Designing a helical minibinder against a CoA-binding domain-containing protein

The target is a CoA-binding domain-containing protein, possibly one domain of a longer chain.

Target sequence: MRTAQQILADSAVIAVVGASRDPRKAAHGVPLQMQQYGWRIIPVNPTVDELFGERAYATLADIPHPVDLVDVFRPAADAVQVVRDAAAIGAPAVWLQLGIVSAEARRIAEEAGMDYVEDRCLIVERAAAGLTRLS
Starting binder: MMTVKELKNNSVDITYDVKSLEKLQSVALDLIELSKTKEVSEKAKKLFEQYEESVKDIFKIKDDDEQILALKEMLAMGIPIAAREIKE

In silico complex, binder last:
């Protein structure tokens, strides 16, 4: 199982489930900052058509290409199904953001062979490791 | 008051390990004061104004655990910007 920082270092395309258009929310600011450092962000939110200059998709299954990481900004009760959906599309890793923990989500991810992170923040781990995808 | 260097160096501990509401409030206020008293770009000034408005709203949250998470999220977003944009 890769560490959180190894997952980020290996990832180029991140699907963000629960991405928000509200600039005050972490579900907006975190993916935006990752994009500013060169990661491609695919928003997954059925209530928006576009975010961060990318087409948004209603579900993970709607994304027409592979993703390297599924990042989750949904309550723990919803996260279990998101992890199942991530497994179904063959994502190699799933990441639950700050404050989101679920023993069941972890079990499902591990049984599917996905790397699993919970209660961590993408941009904090990016900064701690000094990672960038900008040249 | 924490410096920009201290915020950067302790970002992981602040985000993941600090559980004191009072401590997180103090760090959030330190970040905002640094953004006002140090040299920052015009673009960064606008970002820190948005964060200050967010801090004011977050302080109104009555549930301590809910406010702690909101402060951690705000600091997770703001400390990397402070480390990049504020000149000490």
């Amino acid at each position: 199982m890769r560490t959180a920082q190894q997952i980020l270092a290996d990832s180029a395309v991140i699907a963000v489930v629960g991405a928000s258009r509200d600039p005050r929310k972490a579900a907006h600011g975190v993916p935006l900052q990752m994009q500013q450092y060169g990661w491609r962000i695919i928003p997954v939110n059925p209530t928006v058509d576009e975010l961060f200059g990318e087409r948004a998709y209603a579900t993970l299954a709607d994304i027409p290409h592979p993703v390297d990481l599924v990042d989750v900004f949904r309550p723990a009760a919803d996260a279990v199904q998101v992890v199942r959906d991530a497994a179904a599309i063959g994502a190699p890793a799933v990441w639950l953001q700050l404050g989101i923990v679920s023993a069941e989500a972890r079990r499902i991810a591990e049984e599917a062979g996905m790397d699993y992170v919970e209660d961590r923040c993408l941009i904090v781990e990016r900064a701690a490791a000094g990672l960038t995808r900008l040249s | 008051m924490m410096t920009v260097k201290e915020l950067k160096n302790n970002s992981v501990d602040i985000t993941y390990d600090v559980k004191s509401l009072e401590k997180l409030q103090s760090v959030a206020l330190d970040l905002i004061e640094l953004s006002k008293t140090k040299e920052v770009s015009e673009k960064a000034k606008k970002l820190f104004e948005q964060y200050e408005e967010s801090v004011k709203d977050i302080f109104k949250i009555k549930d301590d655990d809910e406010q702690i998470l909101a402060l951690k999220e705000m600091l997770a977003m703001g400390i990397p910007i402070a480390a990049r944009e504020i000149k000490e």

The structures and the verdicts on binding described here are all computed; none comes from a measured affinity.

1. The first variant changes the starting design at two places, S54F on helix 3 and E73F on helix 4. S54 only grazes the target's R24, while E73 packs against A26 in a target helix. Applied to the starting design, S54F + E73F is predicted to disfavor binding strongly. The model no longer finds a reliable placement for the complex, so no new contacts can be read. Two bulky aromatic rings replacing small or charged side chains may fit poorly, but the pair cannot be separated. The starting design remains the best so far.

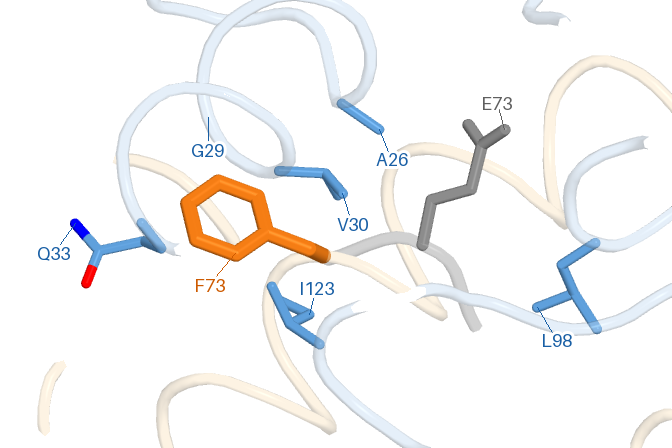
E73F near target residues A26, G29, V30, Q33, L98 and I123, with the old side chain in gray, the new one in orange and the target in blue. The close-ups each come from a single predicted structure, whose polar contacts are dashed; the discussion ignores those that don't recur across predictions.

2. Y16D + E73I pairs a change on helix 1 with one on helix 4. Y16 packs on the target's L98, R120, V124 and E125, and its side chain hydrogen-bonds to E125 and to the backbone of C121. E73 packs on A26. The computed call on this variant is unfavorable. The binder sits differently, D16 has no lasting contact with the target, and I73 packs on V30 and I123 instead. Aspartate has no aromatic ring to replace tyrosine's broad contact, which probably contributes. The starting design is kept.

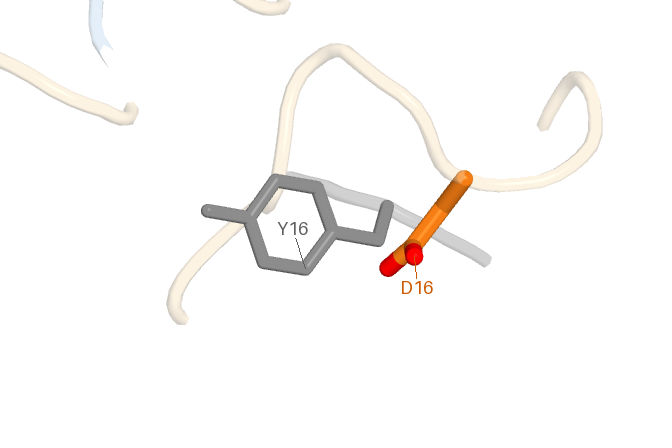
Y16D, with the old binder laid onto the new pose; no target residue is close enough to be drawn.

3. A76N + I81P falls entirely on helix 4. A76 lightly touches the target's L98, C121, I123 and V124, and I81 lightly touches Q33. With both mutations in place, predicted binding is much weaker than for the best design so far, and the complex has no dependable modelled arrangement. Proline tends to disrupt a helix, and asparagine brings polarity to a largely nonpolar patch; either could be responsible. The starting design stays in place.

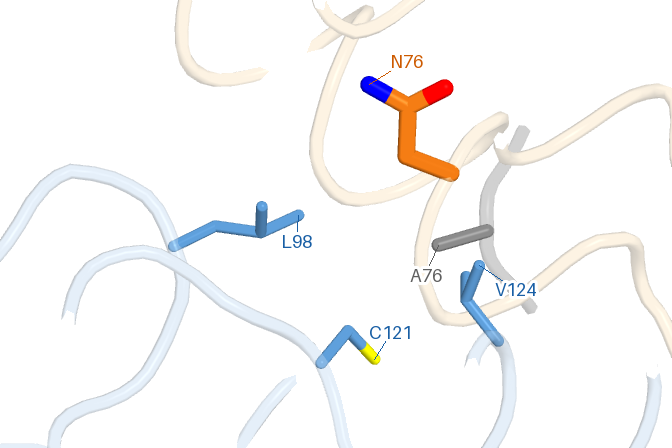
A76N, with the variant laid onto the earlier design's pose, near target residues L98, C121 and V124.

4. Consider P80E + R84E, near the end of helix 4. P80 makes slight contact with the target's Q33, and R84 with Y37. Relative to the best design so far, the predicted affinity is lowered. Yet the new side chains do find partners: E80 forms a salt bridge with R126 and packs on A127, while E84 packs on and hydrogen-bonds to Y37. M77 gains V30 but loses K25. These contacts do not explain the poorer result. The starting design is still the one to beat.

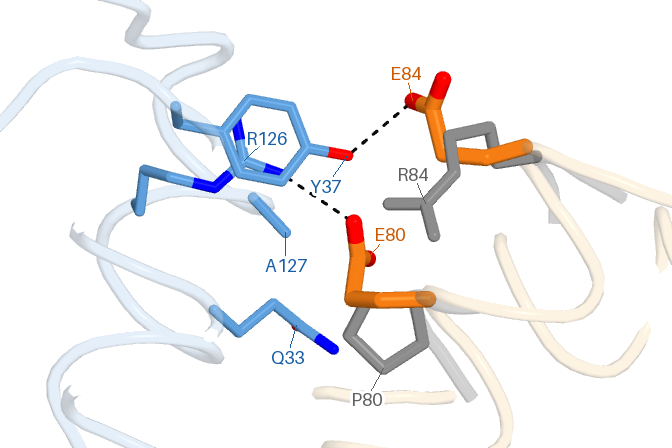
P80E and R84E near target residues Q33, Y37, R126 and A127.

5. T15V is a single mutation on helix 1, where T15 packs on the target's L98 and V124. In this variant, the binder's predicted hold on the target is stronger. V15 keeps both contacts, and A76 now packs on C121. Valine swaps threonine's hydroxyl for a methyl group, which likely suits these two nonpolar neighbors better. T15V is carried forward, and this variant becomes the best design so far.

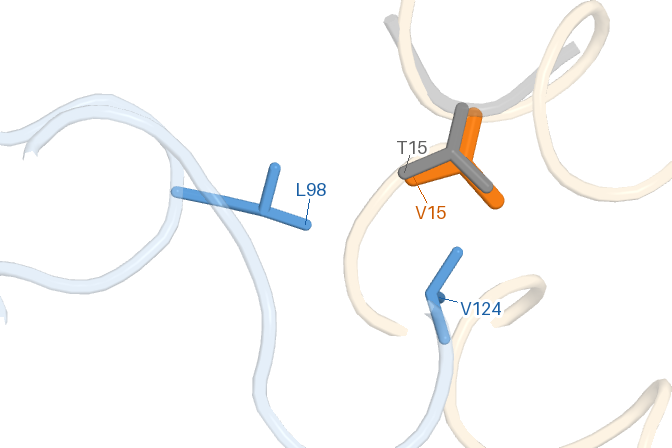
T15V beside target residues L98 and V124.

6. A76F enlarges a small side chain in the middle of helix 4, where A76 packs on the target's C121. Applied to the best design so far, it is predicted to disfavor binding strongly. The model gives no trustworthy position for F76. Since A76 already lies against the target, the likeliest problem is a lack of room for a phenyl ring. The T15V design is retained.

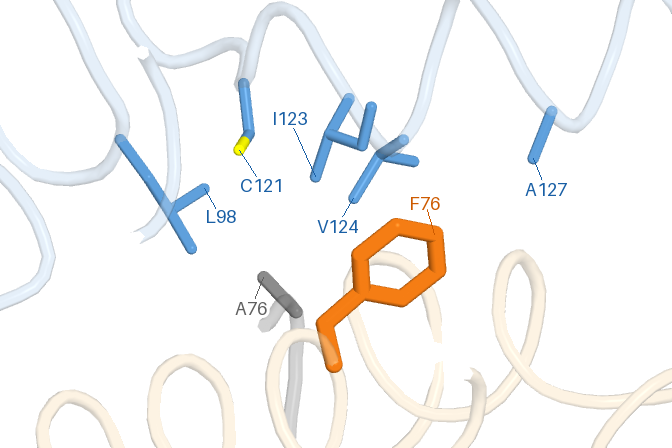
A76F near target residues L98, C121, I123, V124 and A127.

7. Y16F + E73D makes two conservative-looking changes. Y16 still has its packing against L98, R120, V124 and E125 and its side-chain hydrogen bonds to E125 and the C121 backbone; E73 packs on A26 and L98. The computed call is unfavorable, by a large margin, and the interface is no longer modelled with confidence. Phenylalanine keeps the ring but lacks the hydroxyl needed for those hydrogen bonds, a plausible cause, although the shorter acid at position 73 may share the blame. Neither mutation is kept.

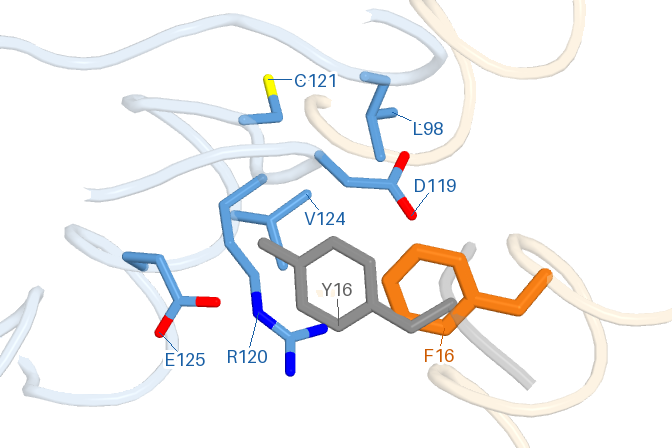
Y16F near target residues L98, D119, R120, C121, V124 and E125.

8. E73Y + I81M alters two helix 4 positions: E73, which packs on the target's A26 and L98, and I81, which packs on Q33. With these mutations in place, predicted binding is much weaker than for the best design so far, without a reliable arrangement to inspect. Tyrosine is far bulkier than glutamate and uncharged, so it may not suit the space beside A26, but the contribution of I81M is unknown. The T15V design goes forward unchanged.

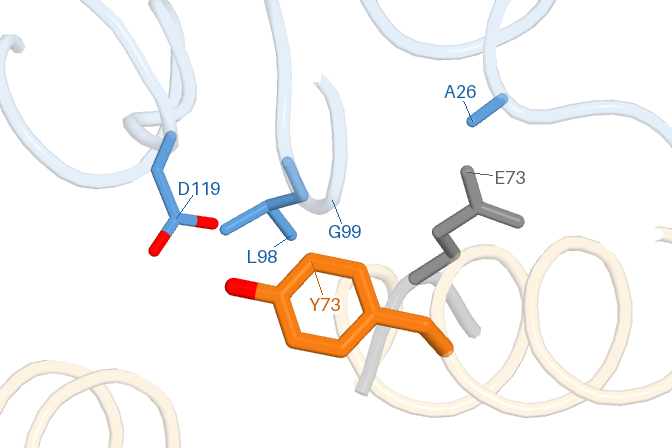
E73Y, with the variant laid onto the earlier design's pose, near target residues A26, L98, G99 and D119.

9. Consider Y16A + E73S, which trims both side chains. Y16 supplies the packing and the two side-chain hydrogen bonds described above, and E73 packs on A26 and L98. Relative to the best design so far, the predicted affinity is greatly lowered, and the model cannot place the interface dependably. Alanine has neither the ring nor the hydroxyl of tyrosine, so losing that anchor is a reasonable explanation, with E73S as a possible accomplice. The T15V design stands.

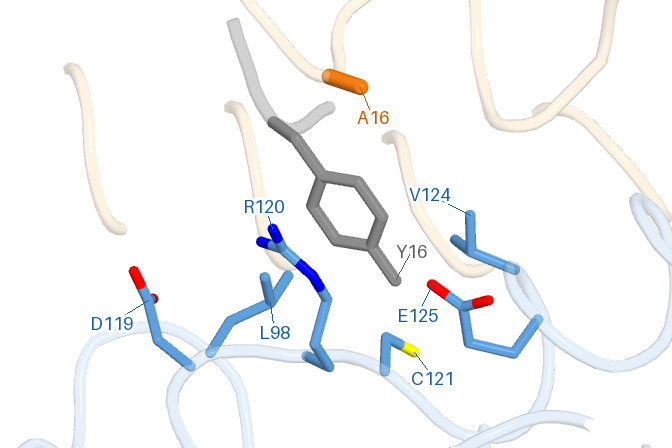
Y16A, with the variant laid onto the earlier design's pose, near target residues L98, D119, R120, C121, V124 and E125.

10. S41A sits in a binder loop, where S41 has no lasting contact with the target. In this variant, the binder's predicted hold on the target is much weaker. A41 does not touch the target either, but the binder's placement shifts. The contacts offer no explanation for so large an effect from so small a mutation. S41 is kept.

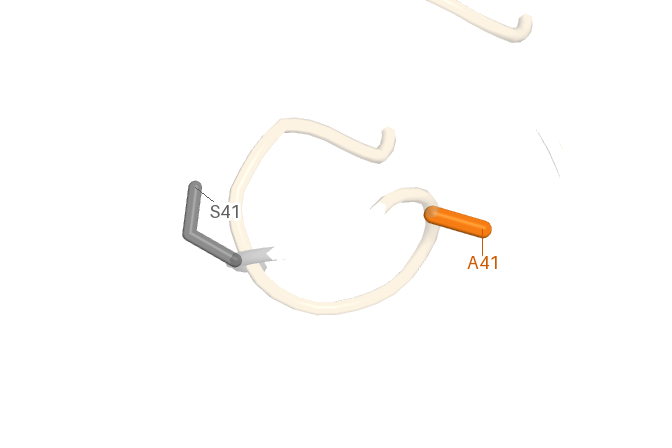
S41A, with the old binder laid onto the new pose; no target residue is close enough to be drawn.

11. Q50R + I81M joins helix 3 to helix 4. Q50 brushes the target's P23, and I81 packs on Q33. Applied to the best design so far, the pair is predicted to disfavor binding. Neither R50 nor M81 holds a lasting contact, so the packing on Q33 is gone. That loss may matter, though the two mutations are not tested apart. The T15V design remains the reference.

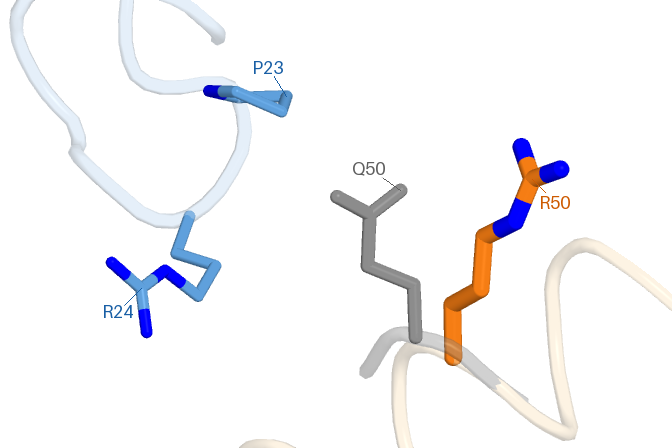
Q50R near target residues P23 and R24.

12. Q50K + M77E revisits position 50 and changes M77 on helix 4. Q50 brushes P23; M77 packs on the target's K25, A26 and G29, and its backbone hydrogen-bonds to Q33. The computed call is favorable. K50 has no lasting contact, while E77 keeps G29 and the backbone hydrogen bond but gives up K25 and A26. The contacts do not account for the gain, and neither mutation can claim it alone. Both are carried forward in the new best design.

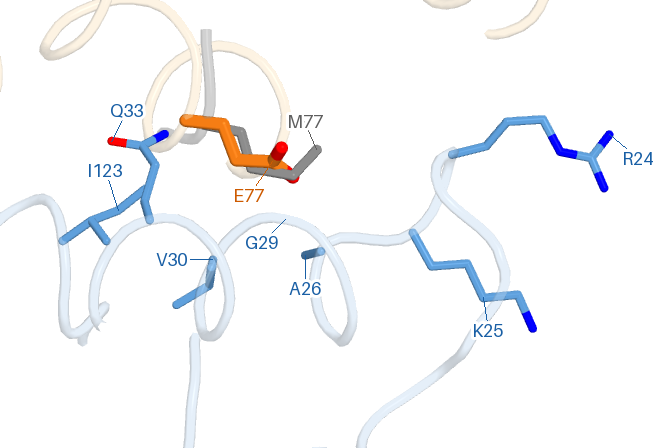
M77E near target residues R24, K25, A26, G29, V30, Q33 and I123.

13. S11W places a large aromatic side chain on helix 1, where S11 has no lasting contact with the target. With it in place, predicted binding is weaker than for the best design so far. W11 does pack on V124 and A127, V12 gains V124, and the K50 side chain hydrogen-bonds to the backbone of P23. However, V15 loses V124. The bulky indole may crowd out that valine contact, so extra contacts need not mean a better interface. S11 is retained.

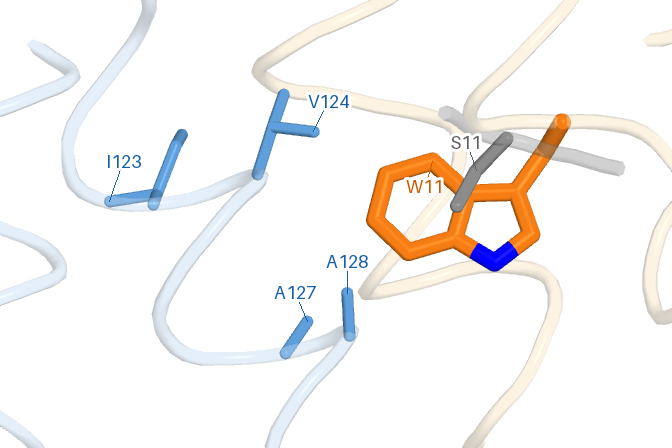
S11W near target residues I123, V124, A127 and A128.

14. Consider K50M + E77M. K50 has no lasting contact; E77 packs on G29 and makes a backbone hydrogen bond to Q33. Relative to the best design so far, the predicted affinity is raised. M50 packs on P23 and R24, and M77 again reaches K25, A26 and G29 while keeping the backbone hydrogen bond. The long, nonpolar methionines plausibly help through this added packing, but their shares cannot be divided. Both are carried forward, making this the best design so far.

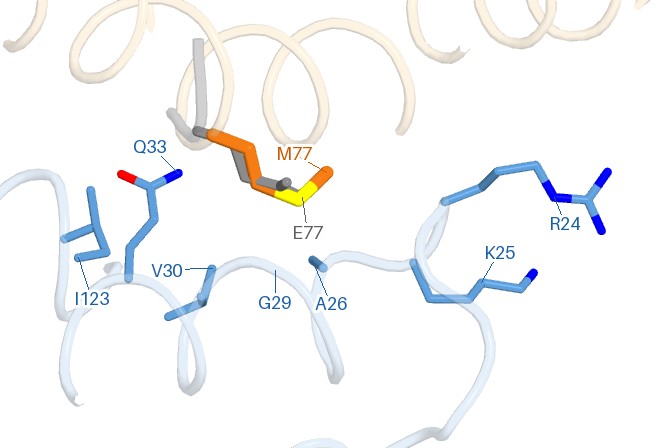
E77M near target residues R24, K25, A26, G29, V30, Q33 and I123.

15. E73M + M77E changes two neighbors along helix 4. E73 packs on A26; M77 packs on K25, A26 and G29, with its backbone hydrogen bond to Q33. In this variant, the binder's predicted hold on the target is weaker. M73 makes only faint contact with A26 and L98, and E77 keeps just G29 and the backbone hydrogen bond. Reduced packing around A26 is a likely contributor, from either or both mutations. E73 and M77 stay.

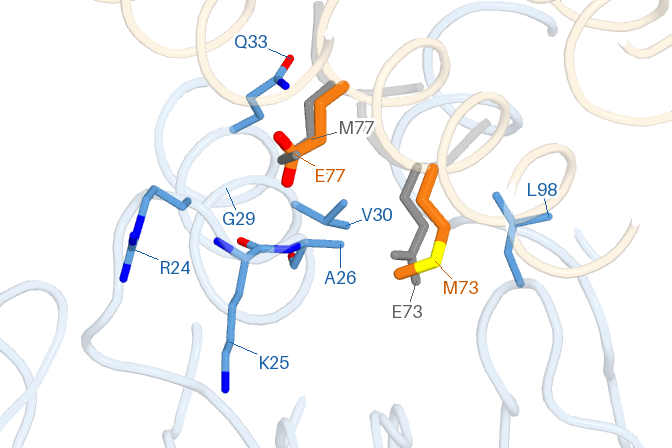
M77E and E73M near target residues R24, K25, A26, G29, V30, Q33 and L98.

16. E66Y + M77E combines a helix 4 residue that has no lasting target contact, E66, with M77 and its packing on K25, A26 and G29. Applied to the best design so far, the pair is predicted to disfavor binding strongly. No dependable interface emerges from the model, so the new contacts are unknown. Losing methionine's nonpolar packing could contribute, but E66Y may matter as much. The best design so far is unchanged.

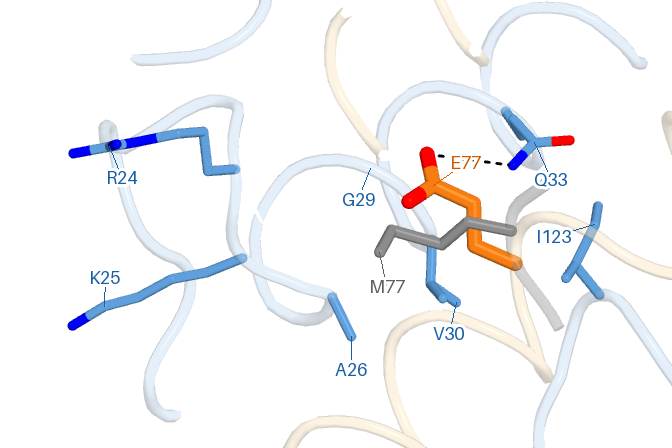
M77E near target residues R24, K25, A26, G29, V30, Q33 and I123.

17. Y16R + L69A alters helix 1 and helix 4 together. Y16 packs on L98, R120, V124 and E125 and makes side-chain hydrogen bonds to E125 and the C121 backbone; L69 packs on L98 and G99. The computed call is unfavorable, again by a large margin, and the complex has no reliable modelled arrangement. Arginine brings positive charge near R120 and lacks an aromatic ring, while alanine shortens the nonpolar side chain at 69. Either loss could contribute. Neither mutation is adopted.

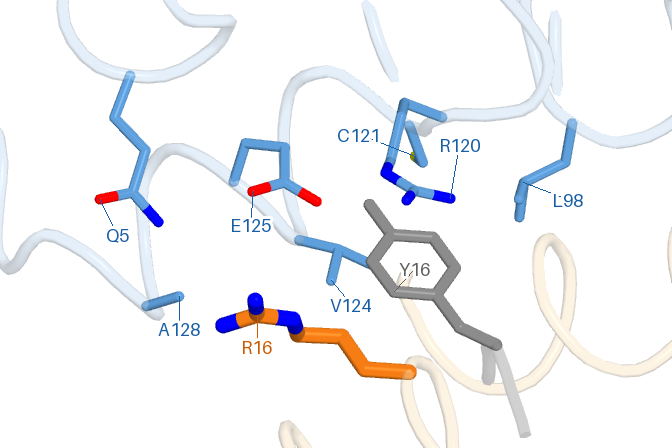
Y16R near target residues Q5, L98, R120, C121, V124, E125 and A128.

The overall best is therefore the design from the fourteenth variant. It differs from the start by T15V and Q50M, with M77 restored, and is predicted to bind far more strongly than the starting design.

Final binder: MMTVKELKNNSVDIVYDVKSLEKLQSVALDLIELSKTKEVSEKAKKLFEMYEESVKDIFKIKDDDEQILALKEMLAMGIPIAAREIKE

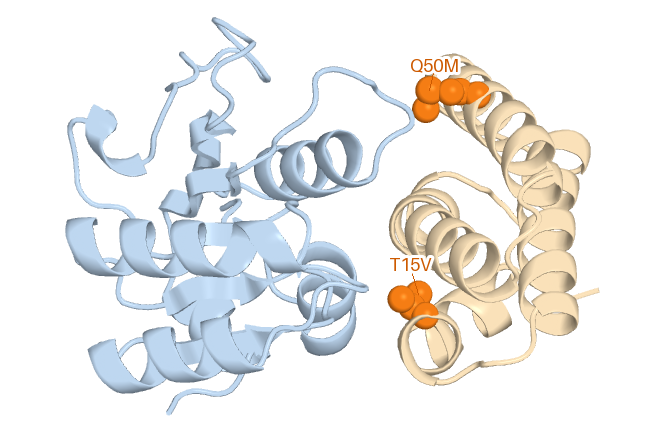
The whole final complex, with the target in pale blue, the binder in pale orange and the side chains that differ from the start as orange spheres.

What this target wants from a binder, as far as the predictions show, is a compact nonpolar contact supported by a few well-placed polar ones. On helix 1, they favor valine at 15 against L98 and V124, the clearest lesson because T15V was tested alone. They also favor tyrosine at 16, whose ring packs and whose hydroxyl hydrogen-bonds; phenylalanine, aspartate, alanine and arginine all fare worse there, though always alongside another mutation.

On helix 4, the predictions favor keeping A76 small: phenylalanine alone is strongly unfavorable, and asparagine fails in a pair. Glutamate at 73 outlasts every tested replacement, large or small, but never in isolation. L69 packs on L98 and G99 and is best left in place, with the same caution. Methionine at 77 packs well on K25, A26 and G29, yet glutamate there appears in one favorable pair as well as two unfavorable ones, so the preference is tentative. I81 packs on Q33, and both pairs replacing it with methionine do worse, as does the pair introducing proline.

On helix 3, methionine at 50 gains contact with P23 and R24, although its benefit is not separated from that of M77. Finally, the predictions advise against adding bulk at S11 for the sake of contact, and against assuming that a residue away from the interface, such as S41, is free to change.